An arginine in a short loop between two strands marked one edge of the binding site on the damage-inducible protein DinB from Chloroflexota. Beside those strands lay a longer loop and a helical surface bearing a tyrosine and several histidines. A helical minibinder of 83 residues was modelled against this site. Nothing was measured in the laboratory: the structures were predicted, and every effect was judged from the computed interface.

The target sequence was: MTMQSHYQTLFAYHWHTTQRLLALVEKVAETAVLPTCHQTLSHLLSTDYSYRTALETGQQPAHLAADQFPTLNNLKTGFLEEQSKWSTLLASLNDDDIAGSADLTTLRGHTISFPRWRILQQVLLHGMQHHAELAQLLTEQGHSPGDLDFIFFQG

The starting binder was: MEDLLLDMADTLGQAVDSVAFRGSKRRKRRLRRRIQRAKEMVESGADSSEVIELLKSIHEEVAAVKDDGWWSLAFREVLKLAQ

In silico complex, binder last:
């Protein structure tokens, strides 16, 4: 197993689980929990966008505010776009790239460096944190997503 | 040094401006004033360790109401360069 294929599988799980939870959030769209779910999904999308664009450009990314995704459909489309762009990015990285360092330019032109795999791993772990938060909220509303364990994912 | 400290302050400013602070515009305004003070201290030649402690304090407060993300990574990595 290559490091590239390892992360391709984990990101496939990330997108699958995100869309599965978003579909359940649609079922609670007329409830008081919607603003919290929307905010959580917007934050996740913004973070996925920011880490991807930082890796692609080597520059500090723009911040995406939640008001840029006012509807659940905006979020659904945004995650599909991120899935596509992330898939292209991952396919461009060989094992040496993933193990190696990314150089990133800060707001004032300083260079910071850290291993690319740390960024990939952060996106996945951050996603799991917010997936768990959504799962808990949905379960409390009677719309449990069921078993989200990665070991059962068929991707 | 001064550009590193201003970089940290600008990063915190972006984070504060983007965060919806639940129930408290007063906290957001206070954080903005503290960031501006840090910038003024840098521009007036204040001791860098004093500025660093102020910026770290602001970072901790913003992180408590906002999830870790790119802004927090950038802040922490620039802090390493400044130390």
């Amino acid at each position: 197993m290559t490091m590239q294929s390892h992360y391709q599988t984990l990101f496939a799980y990330h997108w699958h689980t995100t869309q599965r939870l978003l579909a359940l959030v649609e079922k609670v769209a007329e409830t008081a929990v919607l603003p919290t779910c929307h905010q959580t999904l917007s934050h996740l999308l913004s973070t996925d966008y920011s880490y991807r664009t930082a890796l692609e450009t080597g520059q500090q990314p723009a911040h995406l505010a939640a008001d840029q995704f006012p509807t659940l459909n905006n979020l659904k489309t945004g995650f599909l776009e991120e899935q596509s762009k992330w898939s292209t990015l991952l396919a461009s990285l060989n094992d040496d790239d993933i193990a190696g360092s990314a150089d990133l330019t800060t707001l004032r032109g300083h260079t910071i460096s850290f291993p690319r795999w740390r960024i990939l791993q952060q996106v996945l772990l951050h996603g799991m944190q917010h997936h768990a938060e959504l799962a808990q909220l949905l379960t409390e509303q009677g719309h449990s997503p069921g078993d989200l364990d990665f070991i059962f994912f068929q991707g | 040094m001064e550009d590193l400290l201003l970089d940290m302050a600008d990063t915190l400013g972006q984070a504060v401006d983007s965060v919806a602070f639940r129930g408290s515009k007063r906290r957001k305004r206070r954080l903005r004033r503290r960031i501006q003070r840090a910038k003024e201290m840098v521009e007036s030649g204040a001791d860098s360790s004093e500025v660093i402690e102020l910026l770290k304090s602001i970072h901790e407060e913003v992180a408590a109401v906002k999830d870790d993300g790119w802004w927090s990574l950038a802040f922490r990595e620039v802090l390493k360069l400044a130390q």

At the outset, D7 and D10 in the binder's first helix met the target's R108 loop, while W70, L73, E77 and V78 in its fourth helix lay against the strands and the surface around target Y51. Each step applied two binder changes to the parent sequence, the best design up to that point, and was compared with it.

The first step, L4M with A74E, was strongly disfavored by the calculation. Binder L4 had rested against target H110, and A74 had only grazed target Q60 and I112. The variant could not be placed reliably on the target. A larger, charged side chain may have fitted poorly at position 74, but its effect could not be separated from that of L4M.

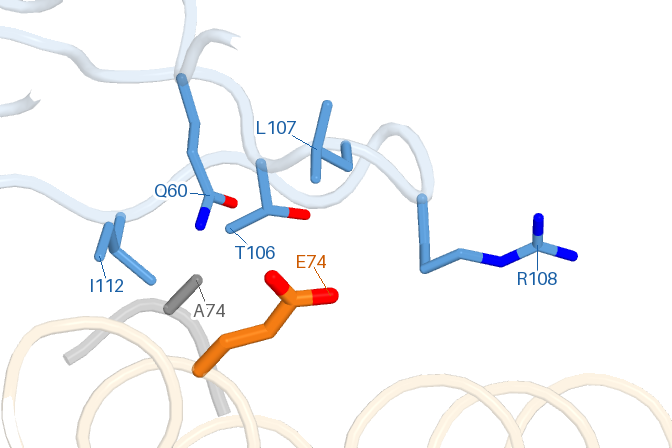
A74E is shown near target Q60 and I112, with the old side chain in gray, the new one in orange and target residues in blue. Only one of the repeated predictions is pictured each time, with dashes for its possible hydrogen bonds; the discussion ignores those that don't recur across predictions.

The calculation disfavored D7E with L73M. Binder D7 had hydrogen-bonded to target T106, H110 and the backbone of R108. The longer glutamate kept these bonds and also reached the L107 backbone, while M73 added target Y51 to the leucine's contact with F114. Binder D67 lost its packing against target H43, but the mostly richer contacts did not explain the result.

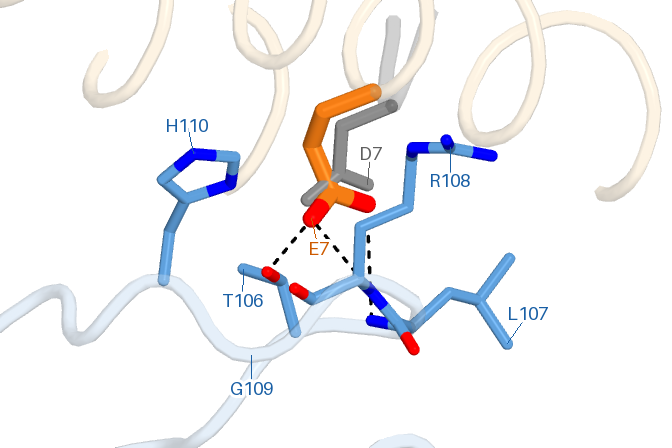
D7E is shown beside target T106, L107, R108 and H110.

L4F and T11V, made together, were disfavored. Phenylalanine lay against target H110 as leucine had. Binder T11 had brushed target Q60 and L107, whereas valine, which lacks the hydroxyl, brushed only Q60. These small differences offered no clear cause.

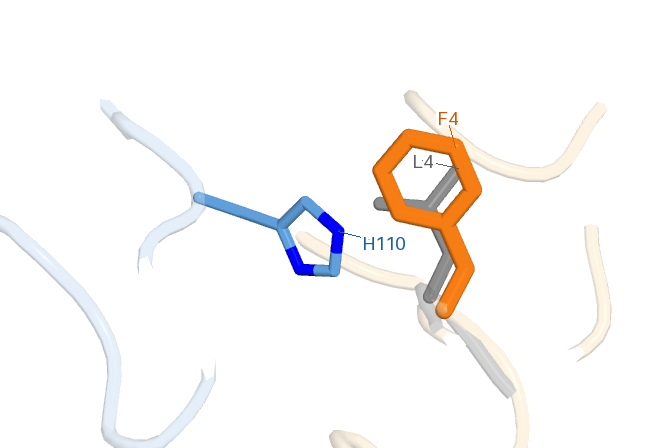
L4F is shown with target H110.

The next step, G69S with E77P, was heavily disfavored, and yielded no dependable model of the complex. Binder G69 had sat in a loop at the fringe of target Y51, and E77 had lain against target I112. Proline lacks the amide hydrogen that a helix needs and may have distorted the fourth helix, although losing glycine's flexibility could also have mattered.

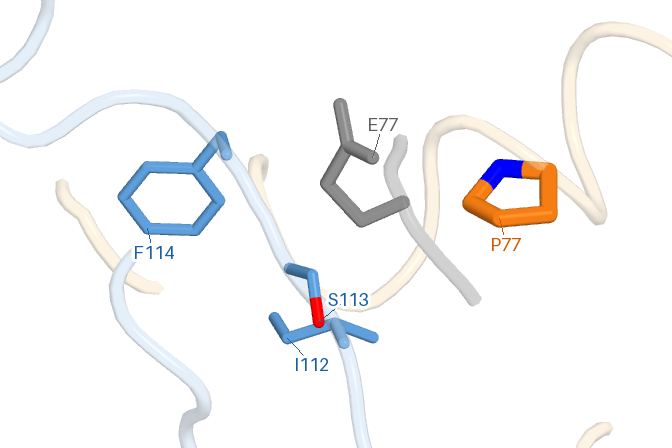
E77P is laid onto the parent's pose beside target I112 and F114.

D3A with L73V was neither favored nor disfavored. Alanine, like the aspartate before it, made only glancing contact with target R108 and H110, and valine preserved the contact with target F114. This suggested that the charge at binder position 3 was dispensable and that position 73 could accept a smaller hydrophobic residue. The parent sequence was retained.

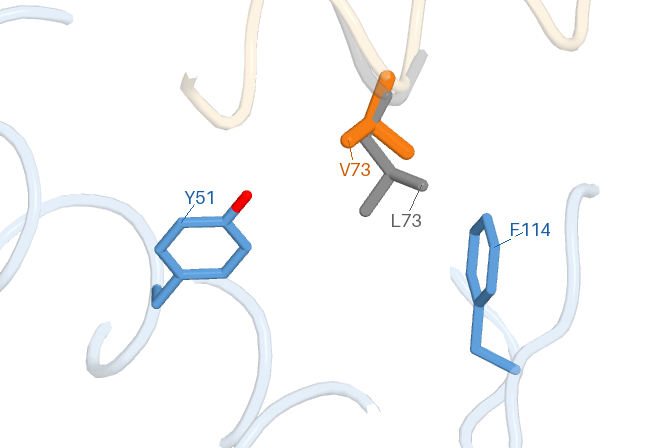
L73V is shown with target Y51 and F114.

The calculation disfavored the pairing of L6E and L73A. Glutamate added a salt bridge to the contact that binder L6 had made with target R108, and alanine still touched target F114. An exposed salt bridge may have repaid little of the cost of shedding water, or alanine may have covered the ring too thinly.

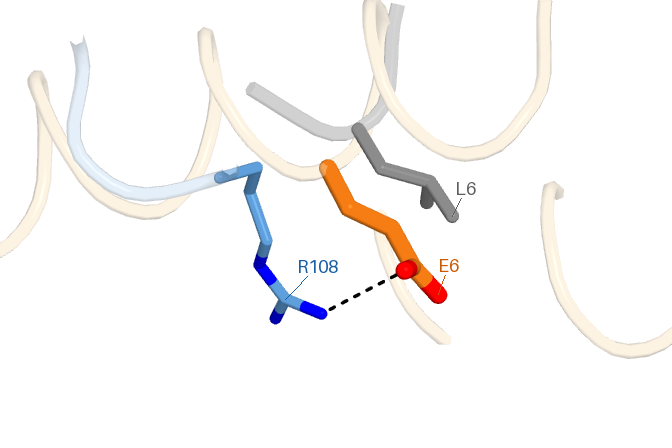
L6E is shown with target R108.

L6M with D7E was also disfavored. Methionine took over the leucine's contact with target R108, E7 reproduced the aspartate's hydrogen bonds, and binder D3 gained a salt bridge to R108. The contacts showed no obvious defect, but this was the second disfavored variant to carry the longer acid at position 7.

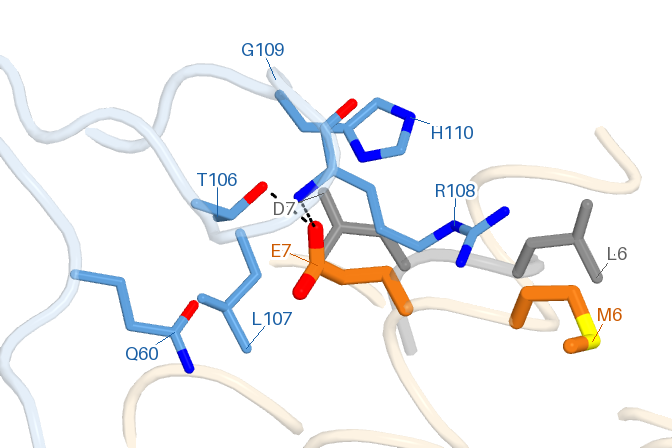
D7E and L6M are shown near target T106, R108 and H110.

V62I with L81M was favored by the calculation, and the variant became the parent sequence. Binder position 62, in the third helix, had no persistent target contact before or after. L81 had only skimmed target T111 and I112, whereas the flexible methionine settled against H110. Binder D7 exchanged its hydrogen bond to H110 for packing, and binder V19 formed a backbone-to-backbone hydrogen bond with target L64. Methionine offered the more direct explanation, though an effect of I62 within the binder could not be excluded.

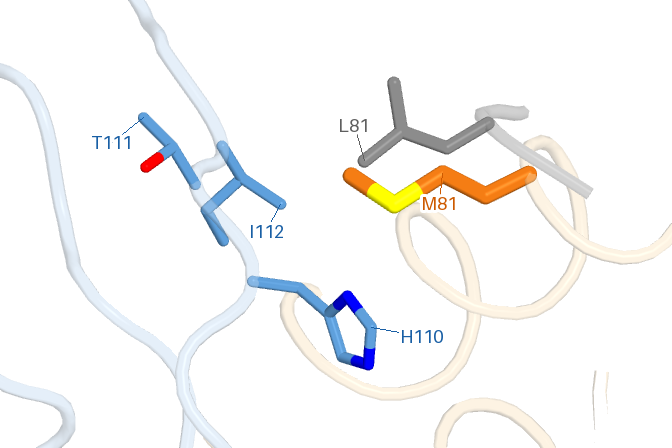
L81M is shown with target H110, T111 and I112.

On this new parent, D7N with E77V was strongly disfavored. Asparagine kept the hydrogen bonds to target T106 and the R108 backbone but lost the packing against H110, and valine touched target I112 and F114 as glutamate had. Although new bonds appeared elsewhere, binder Q14, R22 and D67 lost polar links to target Q60, E133 and H130, respectively. Removing two negative charges near the R108 loop may have unsettled the wider interface.

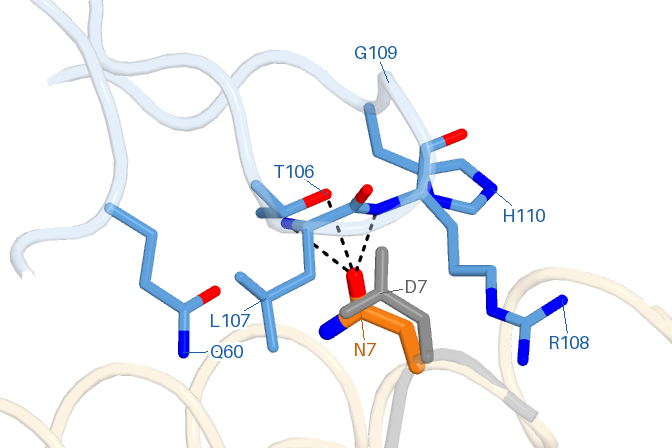
D7N is shown beside target T106, L107, R108 and H110.

The calculation weighed heavily against D7Q with R22N. Glutamine kept the aspartate's hydrogen bonds and added others to target Q60 and the L107 backbone, but carried no charge. Binder R22, in a loop, had hydrogen-bonded to target T40 and formed a salt bridge with E133; the shorter asparagine retained only the contact with Q39. Either lost charge could have contributed.

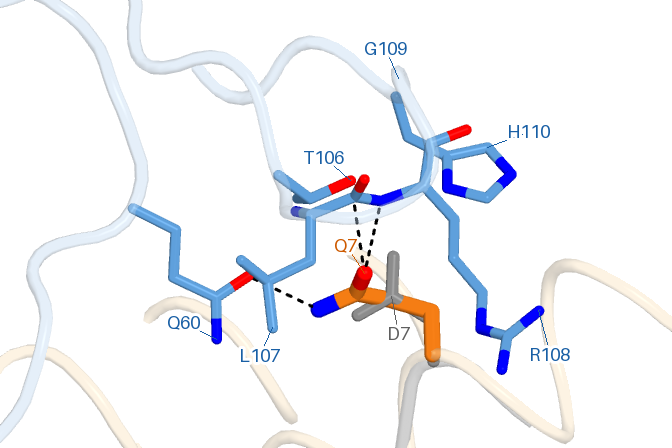
D7Q is shown with target Q60, T106, R108 and H110.

D7E combined with M8L was disfavored. Binder position 8 had no lasting target contact with either side chain. E7 gained hydrogen bonds to target H110 and the L107 backbone, while binder T11 lost its bond to target Q60. Glutamate had now been disfavored with three different partners, suggesting that its extra length was accommodated at some cost to the surrounding fit.

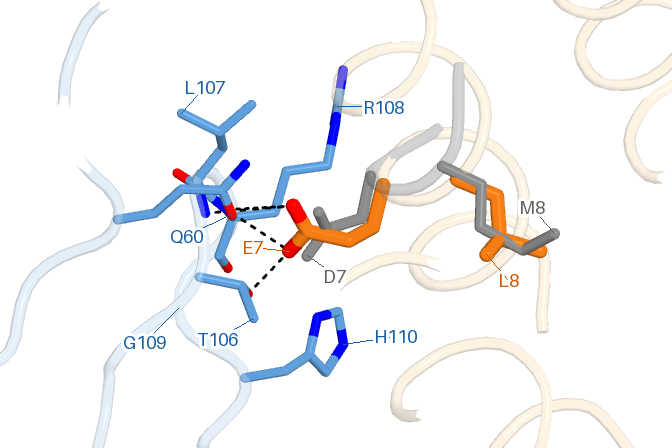
D7E and M8L are shown near target Q60, T106, R108 and H110.

The calculation favored D67Q with W70F, and both changes were carried into the parent sequence. Binder D67 had hydrogen-bonded to target H43, H126 and H130, which glutamine touched only lightly. W70 had occupied a largely nonpolar patch formed by target Y51, A54, Q60, P61 and L104. Phenylalanine kept that packing and added S50, although the hydrogen bond from the binder's backbone to Y51 was lost. The smaller ring may have seated better, or the neutral amide may have been easier to accommodate beside the histidines; neither change was tested alone.

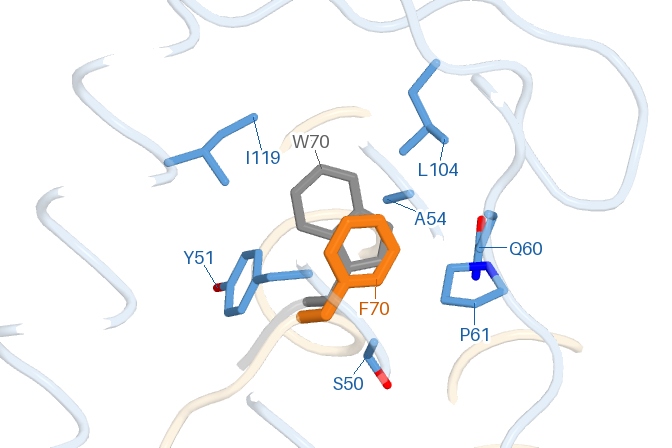
W70F is shown among target S50, Y51, A54, Q60, P61 and L104.

F70Q with E77R was strongly disfavored. Glutamine remained against target S50 and Y51 but gave up A54, Q60, P61 and L104, as might be expected when a polar chain replaces a ring in a nonpolar hollow. Arginine kept the contacts with target I112 and F114 while reversing the charge. Further along the helix, binder V78 and M81 lost their hold on target T106 and H110.

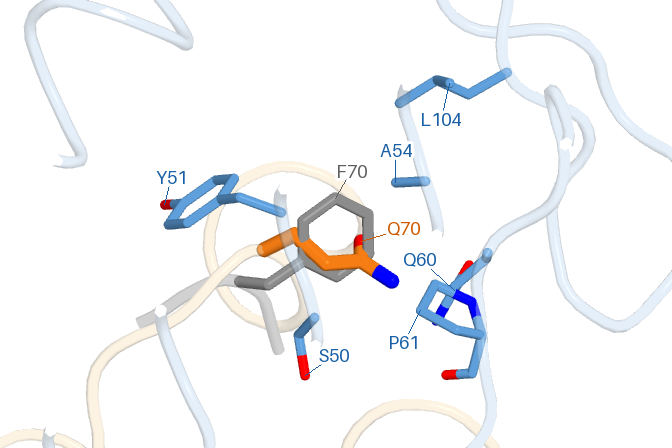
F70Q is shown among target S50, Y51, A54, Q60, P61 and L104.

D3E with D7F was sharply disfavored, leaving the binder without a well-defined position on the target. Binder D3 had been peripheral, and its replacement was conservative. D7F was therefore the likelier cause, since a bulky ring could not reproduce the side-chain hydrogen bonds to target T106 and the R108 backbone.

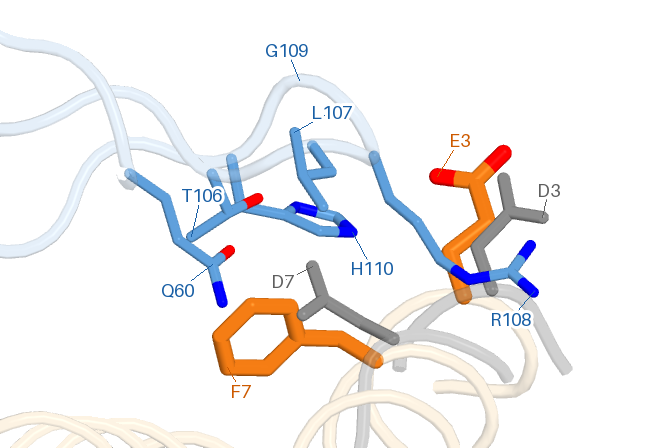
D7F and D3E are shown near target T106, R108 and H110.

The step combining D10R and Q67N was disfavored. Binder D10 had formed a salt bridge with target R108; arginine instead lay against L107, bringing a like charge close to R108, which now paired with binder D3. The shorter N67 grazed only target H43, where glutamine had also approached H126, H130 and E133. The charge reversal was a plausible cause, but was not isolated.

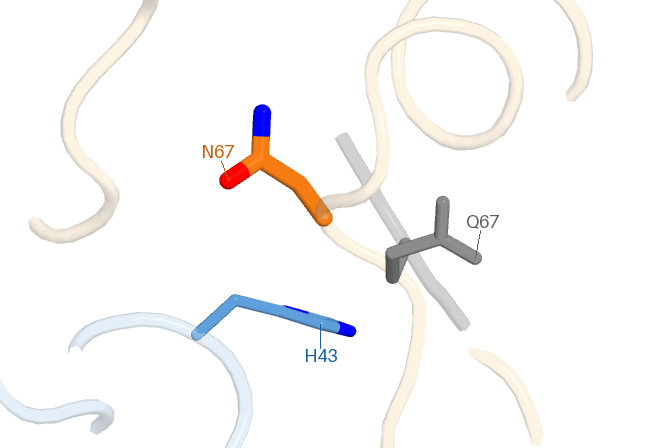
Q67N is shown with target H43, the old binder being laid onto the new pose.

The calculation likewise disfavored L6I with Q67N. Isoleucine preserved the contact with target R108, and N67 again brushed only target H43. The recurrence of Q67N hinted that glutamine's reach was useful, although its contacts were faint, and the branched isoleucine may also have suited the first helix less well than leucine.

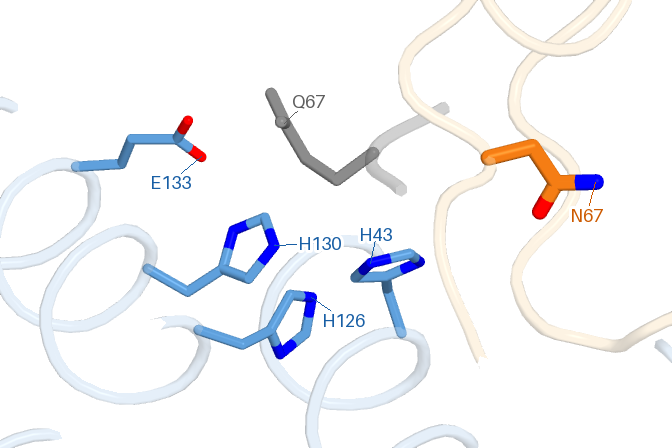
Q67N is shown with target H43, H126, H130 and E133.

D17W with D68L was disfavored. Tryptophan met target H63 as the aspartate had, without finding another partner. Binder D68 had been in marginal contact with target H43 and H126, and L68 bonded to H43 through its backbone, while binder R22 lost its hydrogen bond to target T40. The added hydrophobic surface apparently found little to bury itself against.

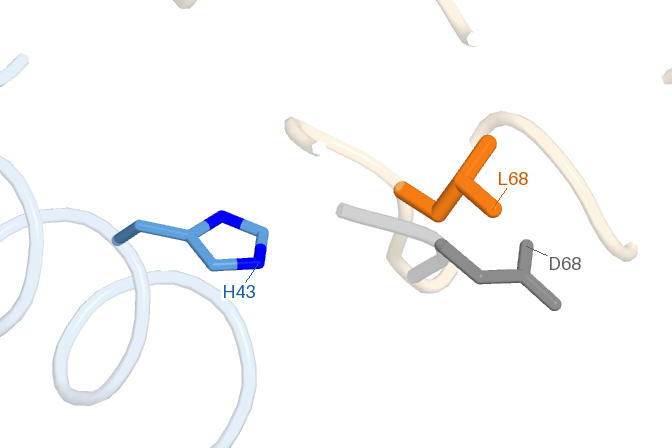
D68L is shown with target H43.

D68K with F70S was strongly disfavored by the calculation, and no trustworthy binding arrangement emerged. Binder D68 had contributed little direct contact, whereas F70 had filled the patch between target Y51, P61 and L104. Serine would have left that patch largely uncovered, in keeping with the F70Q variant, though the charge reversal at position 68 may have added to the loss.

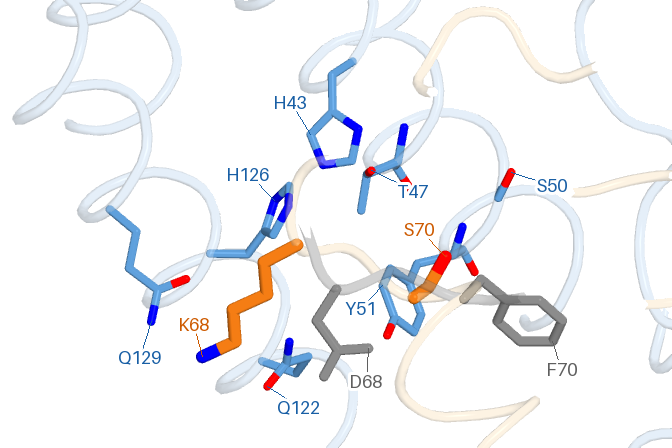
F70S and D68K are laid onto the parent's pose near target H43, S50, Y51 and H126.

D7Y with M81T was heavily disfavored, and the model again failed to settle on a placement. Tyrosine put a large ring where the compact aspartate had bonded to target T106 and the R108 backbone. Threonine shortened the side chain that had reached target H110, so both changes altered contacts with the same small region.

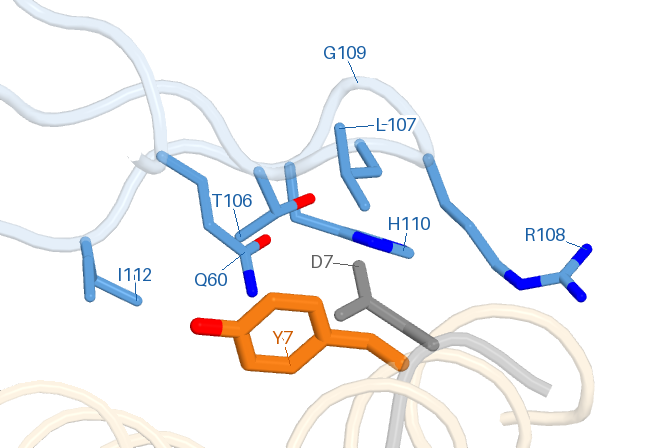
D7Y is shown beside target T106, R108 and H110.

The best design overall carried V62I, D67Q, W70F and L81M. The calculation strongly favored it over the starting binder, and its interface was predicted with confidence.

Its sequence was: MEDLLLDMADTLGQAVDSVAFRGSKRRKRRLRRRIQRAKEMVESGADSSEVIELLKSIHEEIAAVKQDGFWSLAFREVLKMAQ

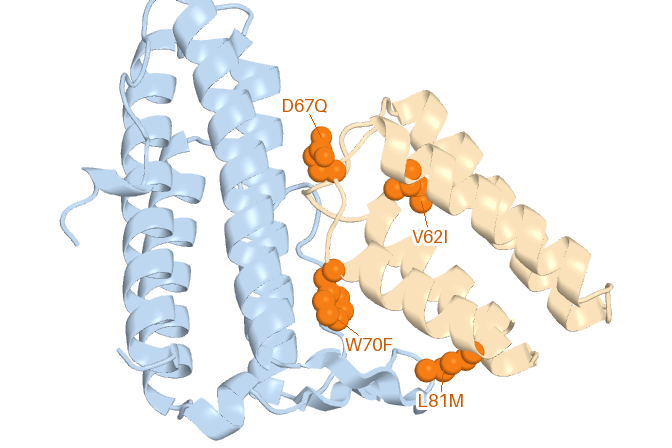
The final complex is shown with the target in pale blue, the binder in pale orange and the side chains that differ from the start as orange spheres.

Although the paired changes left individual contributions uncertain, the predictions favored a binder with two main anchors. One was a short acid at binder position 7, hydrogen-bonded to target T106 and the R108 backbone, supported by D10 pairing with R108 and by leucines at positions 4 and 6. Every variant replacing D7 was disfavored, and more severely when the charge was removed. The other was an aromatic ring at position 70, against target Y51, A54, P61 and L104, with phenylalanine in the best design.

Around these anchors, the predictions favored leucine or valine at binder position 73 against target F114, glutamate at 77 along I112 and F114, and methionine at 81 against H110. Glutamine at 67 beside the target's histidines and arginine at 22 opposite E133 completed the preferred pattern. The changes to avoid were lengthening or neutralizing D7, making position 70 polar, reversing the charge of D10, and putting proline, valine or arginine at 77. Extra hydrogen bonds, salt bridges or peripheral bulk did not in themselves make a design more favored.